# A minibinder against a PKD domain-containing protein

The starting design is a 72-residue minibinder that meets its target through two helices, the loop between them and its first strand. The target is a PKD domain-containing protein from Ignavibacteriota, and the sequence shown may be only one domain of it. All structures and binding effects described here are computed, and none has been measured.

Target sequence: MAVLKYSLSAFTTLLCTSTFFVACGEDDVADPVAEKPAAAFSLNNSTARLEGDSIFTTNSSTKAKSYQWSVRPGSVTSAEKEPIFEMLDEGTYTIQLIAIGDGGADTTEQTVTIGVNREFRAFGYGAKTWYVHSLKVNGNETADDPCYWDNTLNVDQQNQTFSYKEGTTFCPNPVLPEQEGTFTYDTDLTTLNLAITDPFTSNVVYTIDHLTRDSVRLSASLSSSNVEFIVSTTLRTK

Starting binder sequence: MSDDDIYVYTEVFPDGATATVSITKDNDVSVKASRPLTAEQKKQFKKRLAVIAFLGPQPEARIKILEYYAKL

Predicted starting complex, target first:
Amino acid sequence: MAVLKYSLSAFTTLLCTSTFFVACGEDDVADPVAEKPAAAFSLNNSTARLEGDSIFTTNSSTKAKSYQWSVRPGSVTSAEKEPIFEMLDEGTYTIQLIAIGDGGADTTEQTVTIGVNREFRAFGYGAKTWYVHSLKVNGNETADDPCYWDNTLNVDQQNQTFSYKEGTTFCPNPVLPEQEGTFTYDTDLTTLNLAITDPFTSNVVYTIDHLTRDSVRLSASLSSSNVEFIVSTTLRTK
Amino acid sequence: MSDDDIYVYTEVFPDGATATVSITKDNDVSVKASRPLTAEQKKQFKKRLAVIAFLGPQPEARIKILEYYAKL
């Protein structure tokens, strides 16, 4: 009875003092400043990172409750613990991690270099839609009507197939039926051979004059003994 | 129109004039108009010929199409 009353009163007074003094006393002595976070991360191992590659992060930060990632140059950010960054364009990038906790914040960075990947430019992640932007014969523009600009060249890298499709904005008199066939290309992606197999059999070899993630220019020289024509087309992503 | 045609395209202009390009299995190319085309109609039809030459059948037919393109 006396022990329980003193324990409850002393514990209640000590708990009130310890709640206010454990908040004030033991917290002042035993639980002062929260330790500062230590930001740390690693990236998936790679001997050559190229356009279209994913960078997988592993976060080994300590004493953190939240995270802020950024990739520079550019505007990519994430609040995930272990984001995956898709690197679309060549260049040198800084990946920054800010680890945030009760003790403040800590920052660490790594640089990565992303090389050119012409297959990623041409085919994306294995399939890509290219929209007609221009078609020139010996430098003279011929595709200057909006009805051509939603026509598409669709490529599938795995099967090496293509299709040409009329868009939803029809030219008043469509020029060619929808077509499909196969394609081949050289290892440096400087030439493209289109082999039409439906509705008729044909082929043409194009030089790839310009290739970015957003734009491709193809040209072919068609000649007889007396006359040469250069057909050039530019296609773009939307 | 020949039974050997593998491709036939007809442009119909707003005034009712027509221009037709035909390609046979032997890569013979024919371009015919219902009447003499205006300068604007020729300019419009040249754009069609360029597209056909870009995505058209055999290389020989493409060259012949571009020869018509140059004459218009």

The binder's first strand lies along the target loop from Asn173 to Pro177, where binder Tyr7 and Tyr9 hydrogen-bond to the backbone. From the first helix, Lys47 forms a salt bridge with target Asp144, and Phe54 packs against target Leu135, Tyr206, Val231 and Thr233. The connecting loop hydrogen-bonds to target Thr201 and Ser202, while the second helix covers a largely nonpolar surface that includes target Val137, Leu222 and Phe229.

Each trial mutates the best design so far and is judged against it. Throughout, residues numbered above 100 belong to the target, and the rest to the binder.

## Trial 1: E11L/V51Q

Glu11, on the binder's first strand, rests against target Asn173, while Val51 in the first helix touches Tyr148, Val175 and Leu176. Replacing them with leucine and glutamine makes the modelled interaction stronger, and both mutations are carried forward.

Leu11 stays on Asn173. Gln51 packs against Leu135, Tyr148 and Val175 and hydrogen-bonds to Tyr148 and the backbone of Thr142. Its amide may satisfy polar groups that valine cannot, although the gain cannot be assigned to either mutation alone.

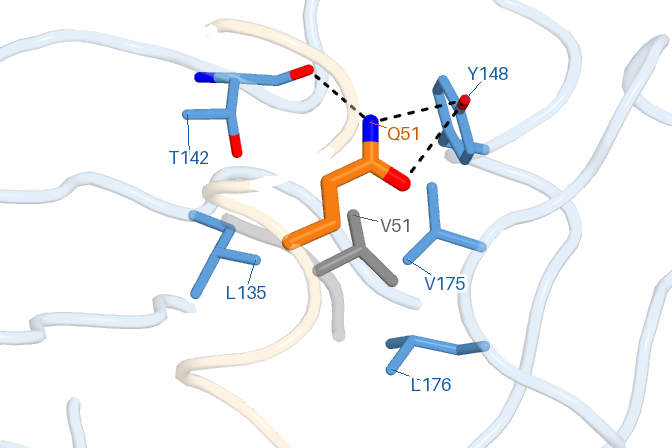
V51Q among target Leu135, Thr142, Tyr148, Val175 and Leu176, with the old side chain in gray, the new one in orange and the target's residues in blue. Here and below, any dashes link polar atoms that lie close in one sampled model; some don't hold up in repeat predictions, and the text doesn't count them.

## Trial 2: I63N

Ile63 in the second helix lies against target Leu222. With asparagine in its place, predicted binding is much weaker.

The variant cannot be placed reliably on the target. A polar amide is probably a poor partner for leucine, and asparagine is also less suited to a helix.

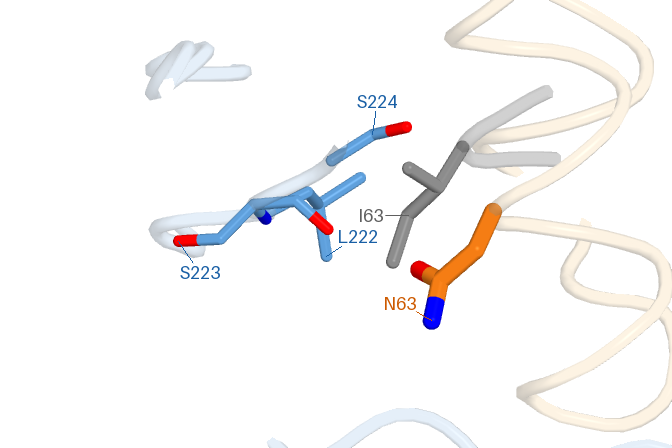
I63N beside target Leu222, Ser223 and Ser224.

## Trial 3: R48D/L55E

Arg48 in the first helix touches target Val175, and Leu55 in the loop packs against Tyr164 and Gln179. Making both acidic brings a large predicted loss.

No dependable binding arrangement emerges. Glu55 might bury a charge among nonpolar groups, and Asp48 might be repelled by nearby acidic residues such as Asp144. Either or both could be responsible.

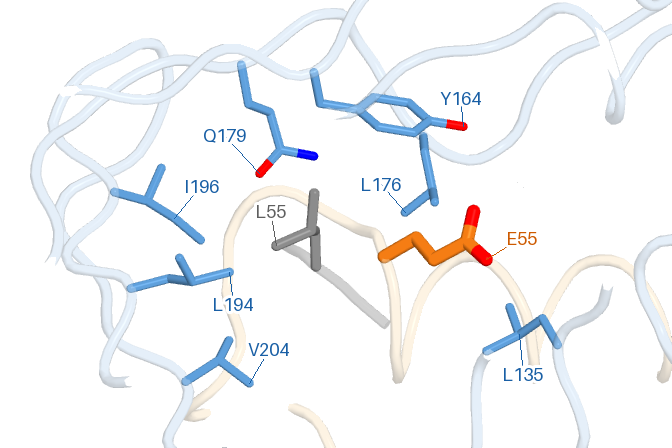
L55E, with the variant overlaid on the earlier design's pose, near target Leu135, Tyr164, Leu176, Gln179, Leu194, Ile196 and Val204.

## Trial 4: P57F/Q58A

In the binder's loop, Pro57 touches target Phe200 and bonds through its backbone to Ser202, while Gln58 hydrogen-bonds to Thr201 and Ser202. Phenylalanine and alanine at these positions leave predicted binding about the same, and the pair is not kept.

Phe57 still meets Phe200, but Ala58 has no lasting contact and the hydrogen bonds of both positions disappear. Those bonds may be dispensable, or offset by new ones elsewhere, such as that from Gln51 to Thr142.

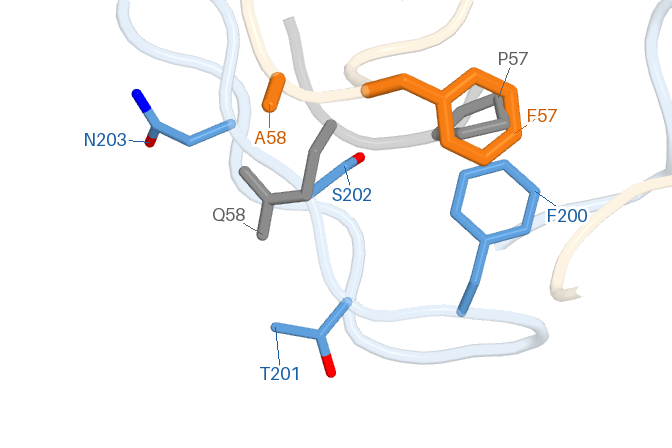
P57F/Q58A beside target Phe200, Thr201, Ser202 and Asn203.

## Trial 5: K32E

Lys32, on the binder's third strand, makes no persistent contact with the target. Reversing its charge has essentially no effect on the modelled interaction, so lysine stays.

Glu32 also remains clear of the target, which probably explains why its charge matters so little.

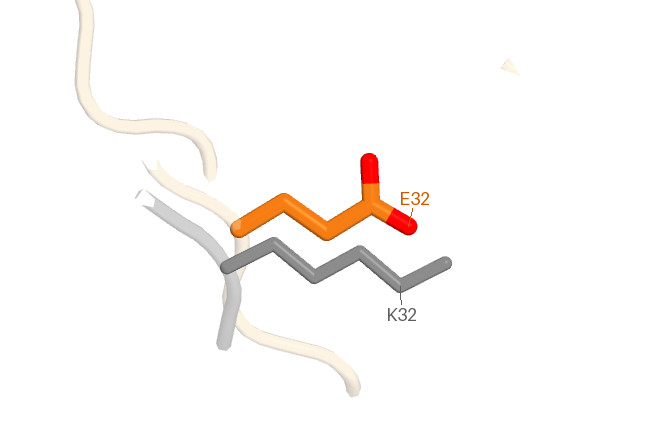
K32E, with no target residue near enough to be drawn.

## Trial 6: P57L

Pro57, with its contacts to target Phe200 and Ser202, now changes alone to leucine. The modelled interface is about as good as before, and proline is retained.

Leu57 packs on Phe200 without the backbone bond to Ser202. Proline, phenylalanine and leucine all reach Phe200, suggesting that this contact accepts various nonpolar shapes without rewarding extra bulk.

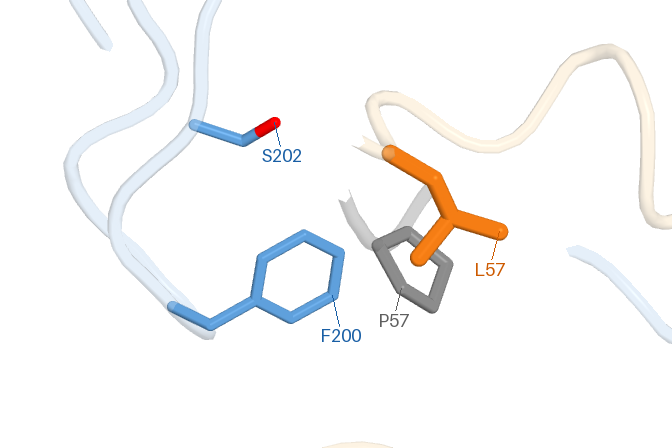
P57L next to target Phe200 and Ser202.

## Trial 7: E67Q

Glu67 in the second helix rests against target Ser224 and hydrogen-bonds to it. Exchanging its carboxylate for an amide is predicted to diminish binding.

Gln67 only grazes Ser224 and Phe229, and binder Phe54 and Leu55 lose contact with Leu176 and Gln179, respectively. Glutamine appears to give up one interaction without establishing another.

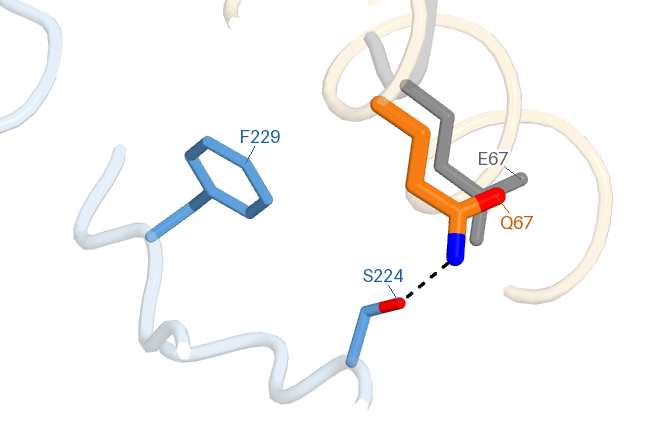
E67Q near target Ser224 and Phe229.

## Trial 8: I52V/F54Y

In the first helix, Ile52 touches target Val175, and Phe54 nestles among Leu135, Tyr164, Leu176, Tyr206 and Thr233. When one loses a methyl group and the other gains a hydroxyl, the modelled interface deteriorates sharply.

Val52 still reaches Val175. Tyr54 keeps Leu135, Thr233 and the backbone bond to Tyr206, but no longer packs against Tyr164, Leu176 or Tyr206. A hydroxyl that fits the pocket poorly is a plausible cause, though neither mutation is tested separately.

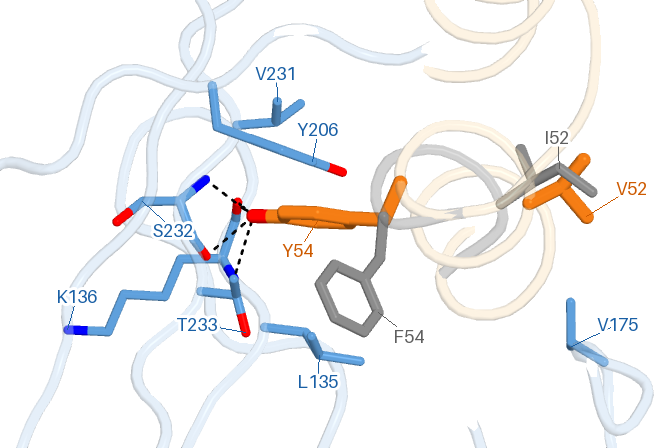
I52V/F54Y with target Leu135, Lys136, Val175, Tyr206, Val231, Ser232 and Thr233.

## Trial 9: G56L

Gly56 in the binder's loop makes backbone hydrogen bonds to target Gln179 and Ser202. The modelled interaction gets far weaker when it becomes leucine.

This variant has no convincing placement on the target. Glycine allows close approach and unusual backbone angles, and leucine could interfere with either.

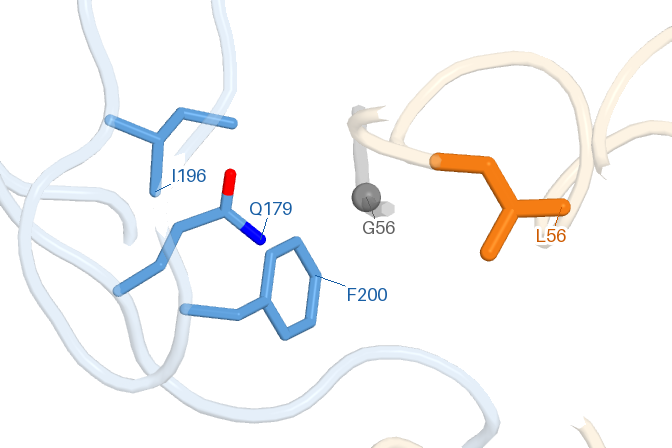
G56L near target Gln179, Ile196 and Phe200.

## Trial 10: I65V

Ile65 belongs to the second helix but has no stable contact with the target. Shortening it to valine yields a predicted gain, and I65V joins the best design so far.

Val65 does not engage the target either. Binder Arg62 gains packing against Leu222, while a few other contacts fade, including Gln51's hydrogen bond to Tyr148. The helix may settle differently, but the contacts do not explain the gain.

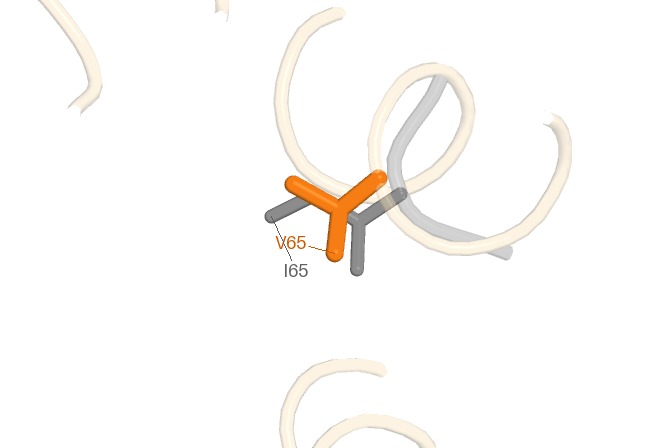
I65V, with no target residue within drawing range.

## Trial 11: A70L

Ala70, near the end of the second helix, sits against target Phe229. Enlarging it to leucine makes predicted binding substantially weaker.

Leu70 still touches Phe229, but contacts shift across the interface: binder Leu55 and Gly56 both let go of Gln179, while the first helix gains some contacts and loses another. The larger side chain may push the binder out of position.

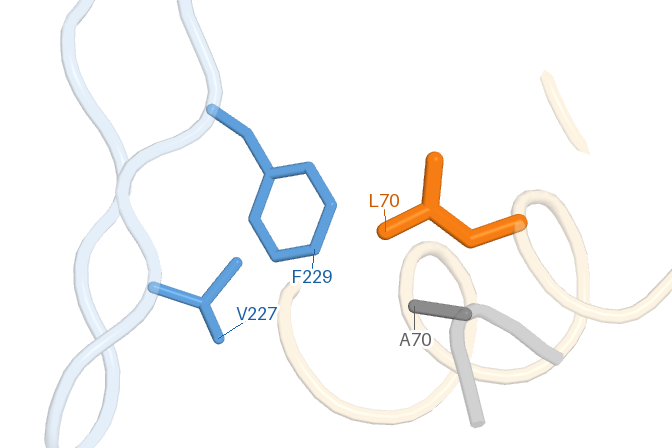
A70L beside target Val227 and Phe229.

## Trial 12: P59K

Pro59, at the start of the second helix, only brushes target Ser202, Asn203 and Leu222. Lysine here is predicted to boost binding, and the mutation is adopted.

Lys59 packs against Leu222, and binder Tyr7 regains a contact with Phe200. Lysine's long hydrocarbon stem can probably cover leucine while leaving its charged tip in water.

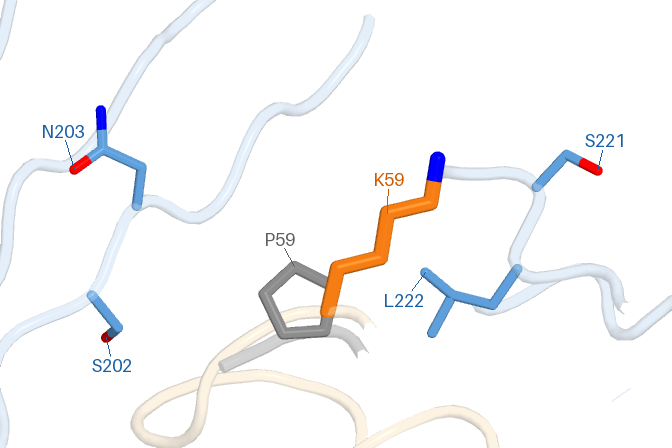
P59K with target Ser202, Asn203, Ser221 and Leu222.

## Trial 13: G56S

Gly56, whose backbone now bonds to target Ser202, is replaced by serine. The result is a large predicted loss.

Ser56 preserves that bond, but binder Tyr7, Gln58 and Leu66 lose their packing on Phe200, Ser202 and Leu222, respectively. Since a small polar residue and a large nonpolar one both fare badly, the loop probably needs glycine's compactness or backbone freedom.

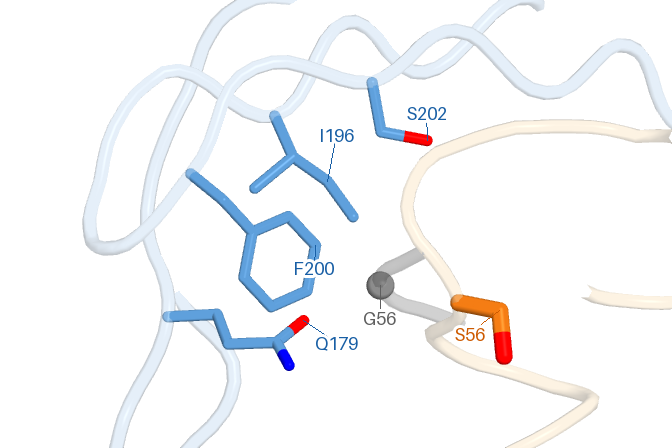
G56S near target Gln179, Ile196, Phe200 and Ser202.

## Trial 14: L66I

Leu66 in the second helix fits among target Val137, Leu222 and Phe229. With its isomer isoleucine, the modelled interface deteriorates markedly.

Ile66 retains Leu222 and Phe229 but misses Val137, and several packing contacts of the binder's loop disappear. Shape seems decisive here: branching closer to the backbone changes the side chain's reach even though its size is unchanged.

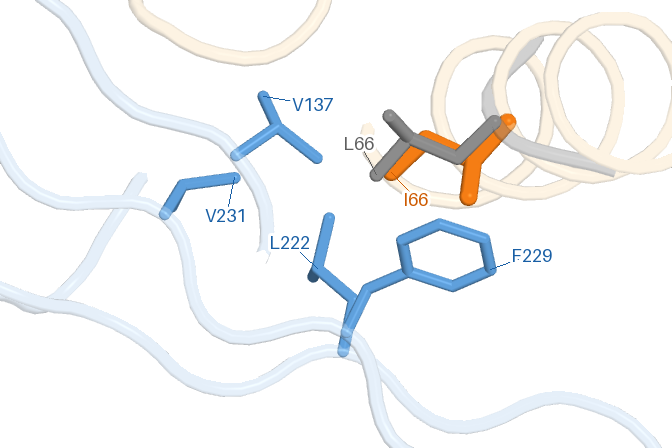
L66I among target Val137, Leu222, Phe229 and Val231.

## Trial 15: L11A

Leu11 on the first strand leans against target Asn173. Trimming it to alanine weakens the modelled interaction, so leucine remains.

Ala11 makes no steady contact, presumably because it is too short. This supports a longer side chain here, but does not show whether leucine is better than the original glutamate.

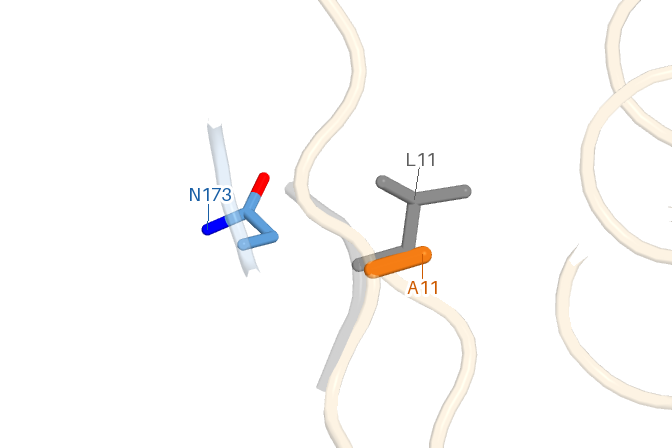
L11A next to target Asn173.

## Trial 16: Y9R

Tyr9 on the first strand lies across target Asn173, Pro174 and Val175 and hydrogen-bonds to the backbone of Asn173. Predicted binding is far weaker with arginine.

No reliable pose is found for the variant. A flexible, charged side chain probably cannot replace the flat ring against this loop, and the ring may also support the binder's own fold.

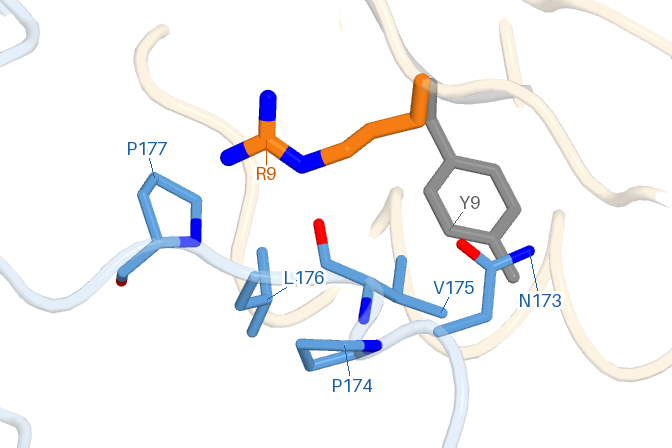
Y9R, with the variant overlaid on the earlier design's pose, along target Asn173, Pro174, Val175, Leu176 and Pro177.

## Trial 17: E67K

Glu67, hydrogen-bonded to target Ser224, is changed to lysine. The modelled interface improves, and E67K is kept.

Lys67 trades that bond for packing on Phe229. Elsewhere, binder Lys47 gains contacts with Thr142 and Tyr148, while Tyr9 releases Asn173 and Pro174. Given the predicted loss with glutamine, removing the negative charge is evidently not enough. Lysine's longer stem or positive charge probably suits the aromatic ring.

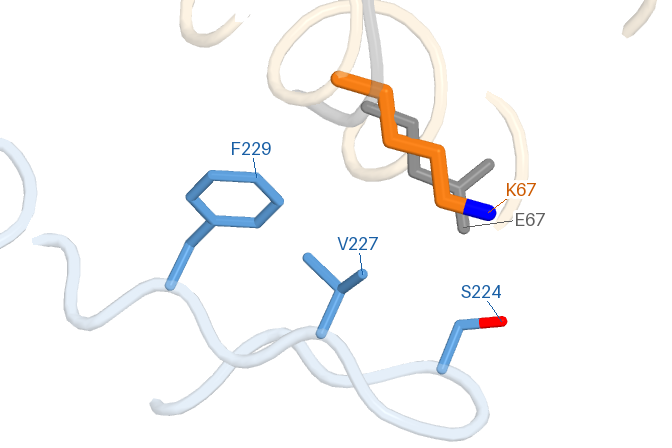
E67K with target Ser224, Val227 and Phe229.

## The resulting design

The best design overall carries E11L/V51Q/P59K/I65V/E67K. Its predicted binding is much stronger than that of the starting design, and its interface is modelled with confidence.

Final binder sequence: MSDDDIYVYTLVFPDGATATVSITKDNDVSVKASRPLTAEQKKQFKKRLAQIAFLGPQKEARIKVLKYYAKL

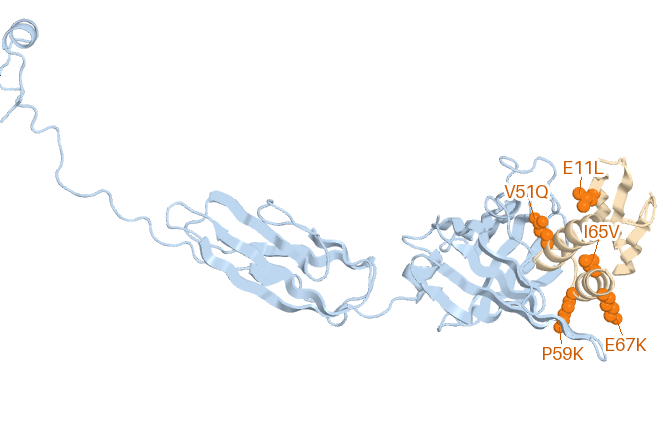
The whole final complex, with the target in pale blue, the binder in pale orange and the side chains that differ from the start as orange spheres.

## What this target wants from a binder

The predictions favor closely fitted nonpolar side chains on the binder's second helix: isoleucine at 63 against target Leu222, leucine at 66 against Val137 and Phe229, and a small alanine at 70 against Phe229. Lysines at 59 and 67 suit the edges of this patch, apparently by packing on Leu222 and Phe229. Valine is preferred to isoleucine at 65, for reasons that remain unclear.

In the middle of the modelled interface, binder Phe54 and Leu55 fill a largely nonpolar site around target Tyr164, and Gln51 hydrogen-bonds to Glu166 in the final design. The evidence for these three comes only from paired mutations. Glycine is strongly favored at 56, whereas 57 accepts several nonpolar residues. On the first strand, Tyr7 and Tyr9 cover the target loop around Val175. Leucine is preferred to alanine at 11, although its contact with Asn173 does not persist in the final model.

The predictions argue against asparagine at 63, arginine at 9, glutamine at 67, a side chain at 56, isoleucine at 66 and added bulk at 70, as well as the pairs R48D/L55E and I52V/F54Y. They favor preserving the exact shapes at the center of the interface and adding contacts around its rim.